Researcher: An arginine on one of the target's helices, flanked by methionine and isoleucine, sits at the heart of this site. The target is a bacterial DinB-like domain-containing protein, and the binder is a 91-residue minibinder.

Target sequence: MPDTPAFLAQRLMTEGEKALAFFSNLKPEHWHIPIYSEGEIWTVRSVLAHFVTAERGFLELFADIRSGGMGASEDFDIDHYNAHQQQKTSTLSPADLLAQFRAVRAEMTALVASFTEDDLAKQGRHPFLGLTTLAEMVKMVYRHNQIHLRDLRQLLVEP

Starting design: SMLKRLLAGVEGDSFDEFMAQIAERVARLSREEIKEILREIMELFGEDDTEVLDRMTDDELADELISLVRFSFAMGVADELLSGKPSREER

Predicted structure:
């Protein structure tokens, strides 16, 4: 059957562990390698910072929708938000970012594990997915990790 | 490919209208057609446990396909679905 709180929390934990393993095994020189350049230049470090700040935002979004809120506004500017968050995290070390990611993923996993199935069916506006269920928004968290990790692995040619 | 056929010619004035057309098309696909499309998307995104698809019900498979298409277009990686090749995009 479909997505239960226990199943989704387990997926968050498993996919979070994959992300932590990838970043924890990087050499110091890997962190500054550029990966995205269509807008602002993002490095490998920028991706981990993005995971941290995006998931902090999703914690607030999910709590809002769980409590009956409508989610993100229609005019939310995600690109501006991401650029601002990159500036705010620009001085954090890789070790700081790893610790912060571990913490925010643990918070996300605990929050999702506390949901009921009725909570997962609640609908709100996600800045990327539009109007959808909280269950779909939770899946977005680890799918988002997967896409970026795929790009990072291709960039670094990881064995 | 079946993924390209699923996406071909779908147009809408809004993202919701686009996704409604995708859902109608998925509803007309067989279980095996849906599984083949899901394998294509999962492999493209680096997910290597495609054997789980054999344990899913028909409704779960359809829902998962719709969910992955929504994710792909919302994240701006739909070009990968249309070309069958990875690309790099910030999000």
């Amino acid at each position: 059957m479909p997505d239960t709180p226990a199943f989704l929390a387990q997926r968050l934990m498993t996919e979070g562990e994959k992300a932590l393993a990838f970043f924890s095994n990087l050499k110091p020189e890997h962190w500054h390698i550029p990966i995205y350049s269509e807008g602002e230049i993002w490095t490998v470090r920028s991706v981990l910072a993005h995971f941290v700040t995006a998931e902090r935002g999703f914690l607030e979004l999910f709590a809002d929708i769980r409590s009956g809120g409508m989610g993100a506004s229609e005019d939310f500017d995600i690109d501006h938000y991401n650029a601002h968050q990159q500036q705010k995290t620009s001085t954090l070390s890789p070790a700081d970012l790893l610790a912060q990611f571990r913490a925010v993923r643990a918070e996300m996993t605990a929050l999702v594990a506390s949901f009921t199935e009725d909570d997962l069916a609640k609908q709100g506006r996600h800045p990327f997915l539009g109007l959808t269920t909280l269950a779909e928004m939770v899946k977005m968290v680890y799918r988002h990790n997967q896409i970026h990790l795929r790009d990072l692995r291709q960039l670094l040619v990881e064995p | 490919s079946m993924l390209k056929r699923l996406l071909a010619g779908v147009e809408g004035d809004s993202f919701d209208e686009f996704m409604a057309q995708i859902a109608e098309r998925v509803a007309r696909l067989s279980r095996e057609e849906i599984k083949e499309i899901l394998r294509e998307i999962m492999e493209l995104f680096g997910e290597d446990d495609t054997e789980v698809l054999d344990r899913m019900t028909d409704d779960e498979l359809a829902d998962e396909l719709i969910s992955l298409v929504r994710f792909s277009f919302a994240m701006g990686v739909a070009d990968e679905l249309l070309s069958g090749k990875p690309s790099r995009e910030e999000r």

How do they fit together?

Modeller: The structures, and whether each mutation helps or hurts binding, are computed predictions that no measurement has confirmed. That arginine, target R143, meets E64, S67, L68 and F71 on the binder's fifth helix. The binder's tail reaches target Y36, W42 and a group of histidines.

Researcher: With the start as our working design, what does E60R do?

Modeller: It is predicted to be tolerated. On helix 5, arginine keeps the glutamate's contacts with target M1. It adds a salt bridge to target D3 but sits near the positive K139, so attraction and repulsion may cancel. We keep E60.

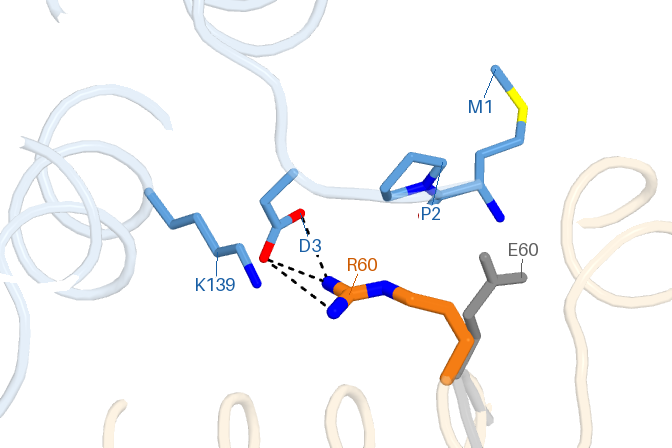
E60R beside target M1, D3 and K139, with the old side chain gray, the new one orange and target residues blue. In every panel, a dashed line is a polar contact in that particular model; the text counts only contacts that most of the models share.

Researcher: And R88K, in the tail?

Modeller: Predicted binding is about the same. Arginine rests against target Y36 and L155, while lysine only grazes Y36 and E158, suggesting that this packing contributes little. The working design stands.

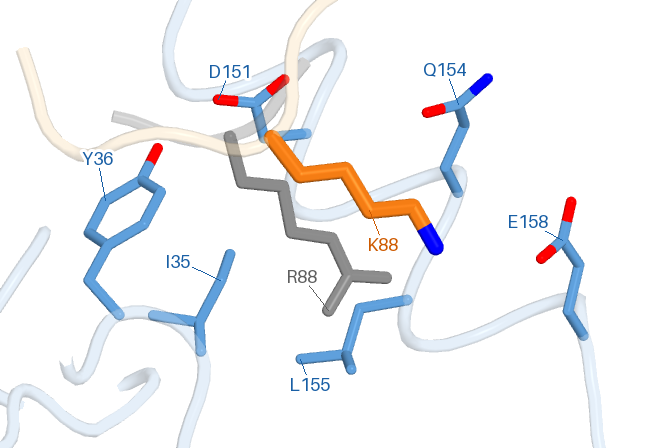
R88K with target Y36, L155 and E158.

Researcher: What about M75R/E89F?

Modeller: The predicted effect is strongly negative, and the pair is dropped. M75, on helix 5, lies against target F128, M140 and H144, while E89 in the tail makes only glancing contact. Putting a charge into the methionine's largely nonpolar surroundings could be costly, but the mutant cannot be placed reliably, and neither mutation can be singled out.

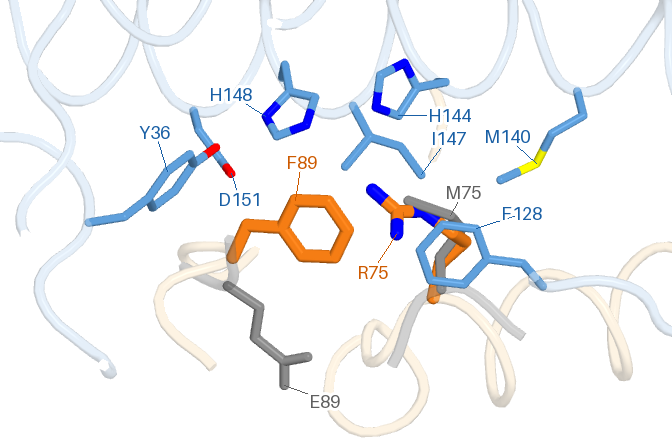
M75R/E89F with target Y36, F128, M140, H144 and H148.

Researcher: How does A74Y fare on helix 5?

Modeller: The predicted effect is neutral, so A74 stays. Tyrosine touches target F128 and L129, as alanine does. Binder M75 and V77 gain contact with target I147, but M75 leaves F128 and binder L44 loses its backbone hydrogen bond to target R150. The ring seems simply to redistribute contacts.

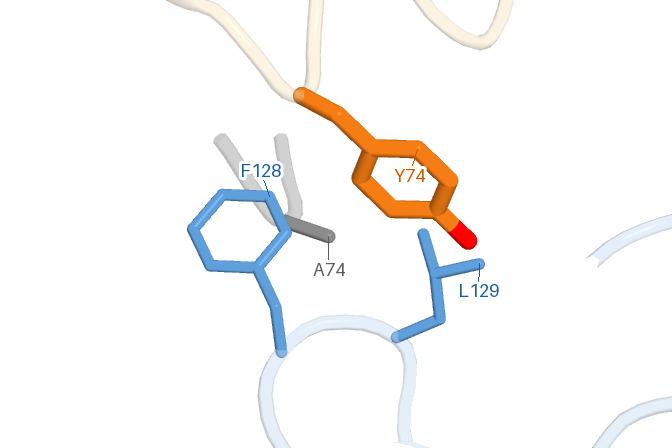
A74Y beside target F128 and L129.

Researcher: And A74E/E90D?

Modeller: That design is expected to be a weaker binder and is set aside. Glutamate at 74 keeps target L129 but loses F128. In the tail, the shorter aspartate gives up E90's packing against target Y36 and its hydrogen bonds to W42 and the G39 backbone. Binder R70 and F71 also lose some packing. A charge beside a hydrophobic patch, a loosened tail or both could be responsible.

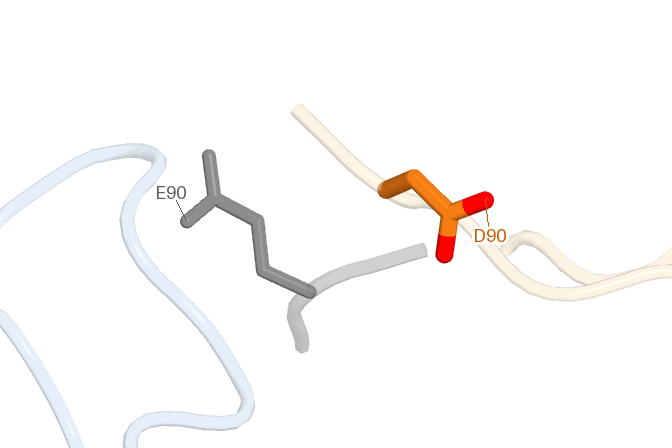
E90D, with the old binder laid onto the new pose and no target residue near enough to draw.

Researcher: What happens with F71Y?

Modeller: It is predicted to be tolerated, without a gain, so it is not carried forward. Phenylalanine contacts target M140, R143, H144 and I147. Tyrosine keeps the first two, trades the others for L129 and K139, and hydrogen-bonds to E136. Salt bridges form elsewhere, while binder S67 loses its bond to target R143. The exchanges appear to balance.

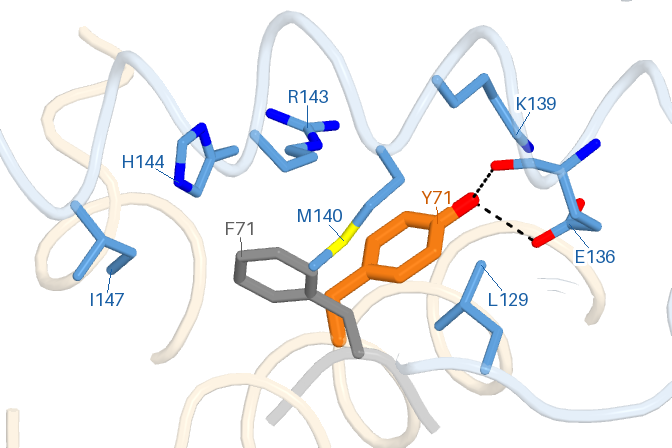
F71Y among target L129, E136, M140, R143 and I147.

Researcher: What about S67R, one helical turn away?

Modeller: It is predicted to be severely damaging. The small serine hydrogen-bonds to target E136 and R143. The arginine design has no trustworthy modelled arrangement, so crowding and repulsion from target K139 and R143 are only possible explanations.

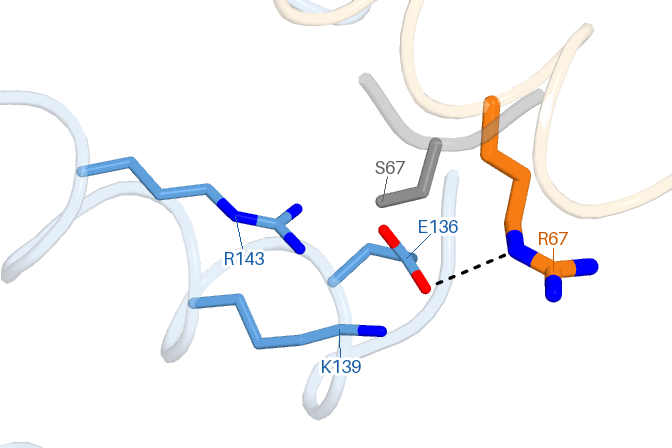
S67R with target E136, K139 and R143.

Researcher: And S67N?

Modeller: The predicted effect is negative, though less so. Asparagine still bonds to target E136 but not R143, and binder A74 and M75 lose contact with target L129 and F128, respectively. Both replacements are larger than serine, which suggests that space is tight. S67 stays.

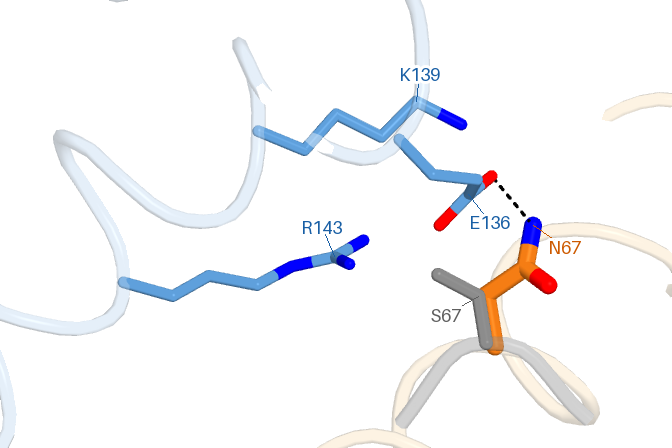
S67N with target E136, K139 and R143.

Researcher: What comes of M75Q/R91E?

Modeller: A weaker binder is expected, so neither mutation is kept. The polar glutamine only skims the surface that methionine covers. At the binder's end, R91 lies against target F128 and bonds through its backbone to H50, H144 and H148, whereas glutamate holds no lasting contact. Either loss could account for the result.

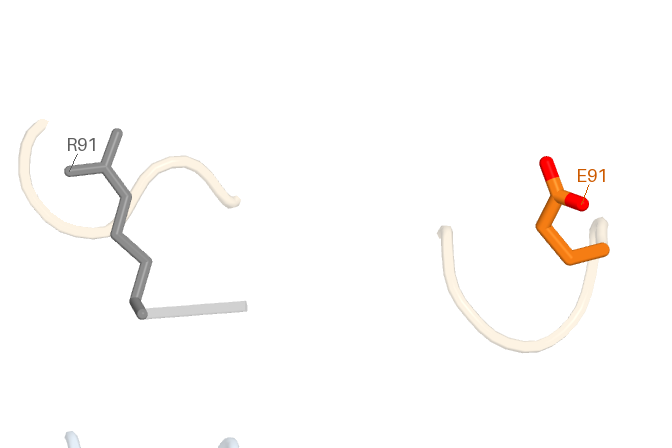
R91E, with the old binder overlaid on the new pose and no target residue within drawing range.

Researcher: Does I66L change anything?

Modeller: Predicted binding hardly moves. Neither side chain at this helix 5 position engages the target consistently, although binder R70 loses its packing against target L129. The working design is still the start.

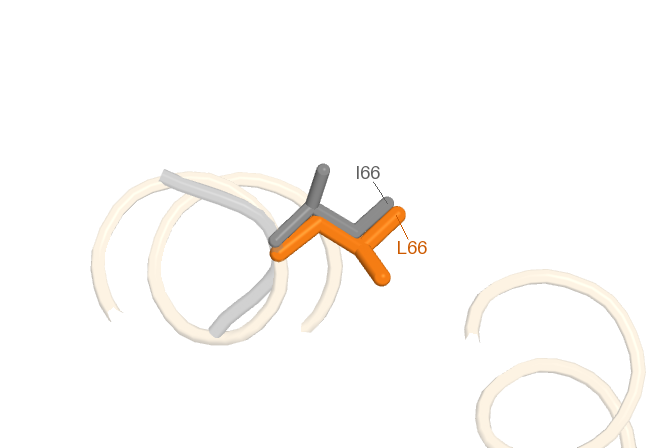
I66L, with no target residue close enough to show.

Researcher: What does E90R do?

Modeller: It is predicted to be advantageous and enters the working design. Arginine keeps the contact with target Y36, lies against W42 instead of hydrogen-bonding to it, and bonds to the backbone of E38 and E40 in place of G39. Binder E64 also gains a salt bridge to target K139. A long, positive side chain plausibly suits this acidic, aromatic stretch, where the short aspartate found no hold.

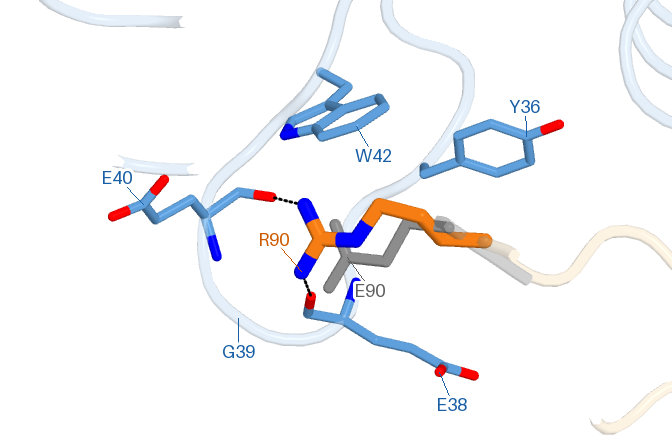
E90R with target Y36, E38, G39, E40 and W42.

Researcher: And L68S, back on helix 5?

Modeller: A much weaker binder is expected, so L68 stays. Leucine presses against target R143, which serine scarcely reaches. Arginine has a hydrocarbon stem as well as a charged tip, and nonpolar support for that stem may be what is lost.

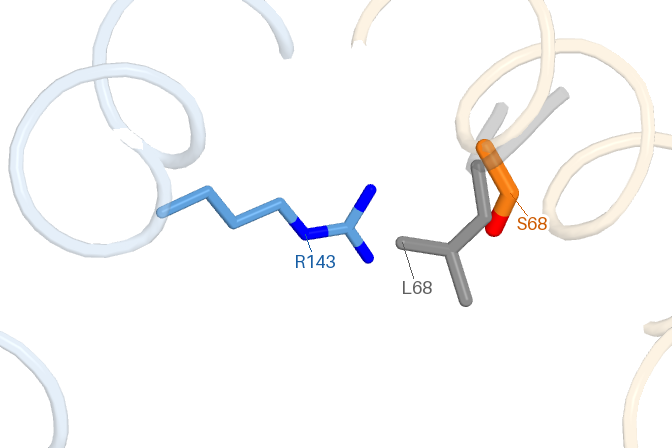
L68S beside target R143.

Researcher: How about F15L, on helix 2?

Modeller: The predicted effect is positive, and the mutation is kept. Phenylalanine has no persistent target contact, and leucine merely brushes target L129. Binder S87 and R88 actually lose contacts with target R150 and D151, respectively. The contacts do not explain this gain.

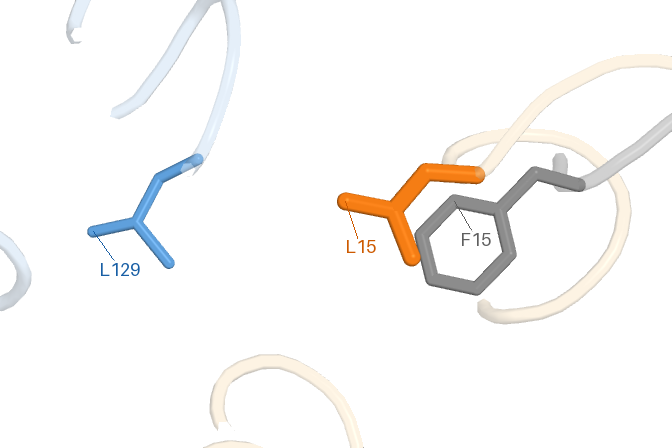
F15L near target L129.

Researcher: What is the result of F71V?

Modeller: This is expected to be a stronger binder and becomes the working design. Valine retains target M140 and R143 and gives up H144 and I147, which binder M75 picks up while leaving target F128. Binder E47 gains a salt bridge to target R143, though binder S67 and A74 each shed contact. With tyrosine neutral on the starting design, a ring seems unnecessary here, and a smaller side chain may let its neighbours settle better.

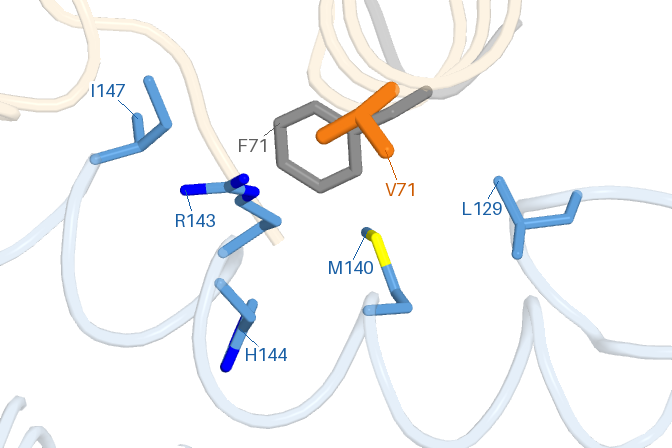
F71V among target M140, R143, H144 and I147.

Researcher: And R70Y, next door?

Modeller: It is predicted to be highly damaging, so R70 remains. Arginine lies along target L129 and hydrogen-bonds to its backbone, while tyrosine makes only faint contact. The binder shifts, its L15 leaves target L129, and its V52 and E60 lose contacts with target M1. The flexible arginine probably helps fix the binder's position in a way the rigid ring cannot.

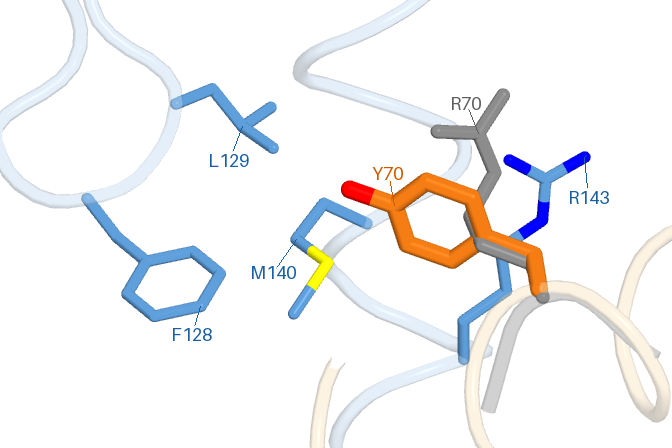
R70Y with target F128, L129, M140 and R143, the old binder laid onto the new pose.

Researcher: What about L44I/R88G?

Modeller: The pair is predicted to be advantageous, and both join the working design. On helix 3, isoleucine keeps leucine's contact with target R150 but not I147. In the tail, glycine gives up target L155 and makes backbone hydrogen bonds with S37 and E38. Binder M56 gains target M1, while binder R91 loses its bond to target H148. Glycine's flexibility may let the tail approach the target loop, but the two mutations' contributions cannot be separated.

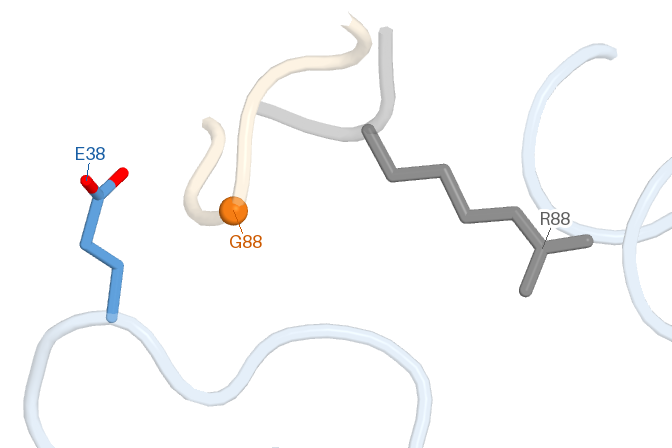
R88G beside target E38, with the old binder laid onto the new pose.

Researcher: And D63H, on helix 5?

Modeller: The predicted effect is neutral, and D63 stays. Histidine hydrogen-bonds to target E136, where aspartate has no regular partner, and binder E60 replaces M56 against target M1. The new bond may do little more than replace one to water.

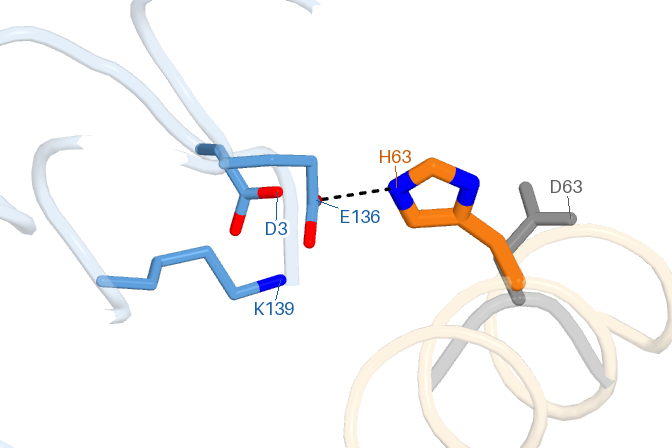
D63H with target D3, E136 and K139.

Researcher: Which design ranks highest overall?

Modeller: The one carrying F15L/L44I/F71V/R88G/E90R. It is expected to be a far stronger binder than the start, and its interface is modelled with confidence.

Final design: SMLKRLLAGVEGDSLDEFMAQIAERVARLSREEIKEILREIMEIFGEDDTEVLDRMTDDELADELISLVRVSFAMGVADELLSGKPSGERR

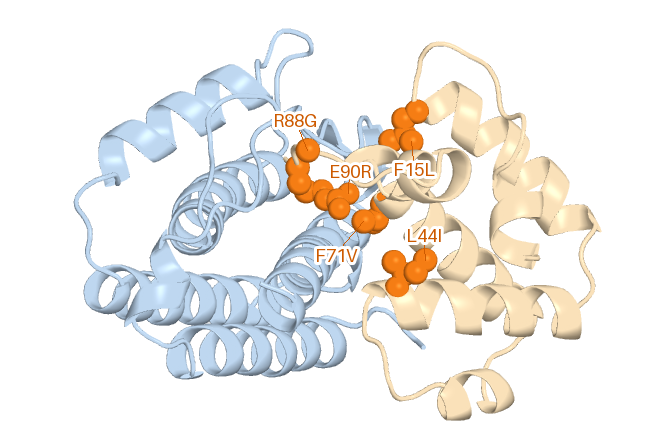
The whole final complex, with the target pale blue, the binder pale orange and side chains that differ from the start as orange spheres.

Researcher: So what does this target want from a binder?

Modeller: The predictions favor a helix fitted closely around target R143. On the binder, that means a small hydrogen-bonding serine at 67, leucine at 68, a compact hydrophobic valine at 71, and arginine at 70 to hold the backbone of target L129. Binder E47 and E64 supply salt bridges to R143, and binder L15 ends up against L129. Methionine at 75 covers target M140, H144 and I147, though the evidence for its importance comes from paired mutations.

In the tail, the predictions favor arginine at 90, which in the final model lies against target Y36, I147 and H148 and forms a salt bridge with D151. They also favor glycine at 88 together with isoleucine at 44, while binder R91 keeps its backbone bonded to target H50 and H144. They argue against larger side chains at 67, a small polar one at 68, tyrosine at 70 and, less certainly, polar or charged residues at 75. Extra polar contacts from 60 or 63 bring no predicted benefit.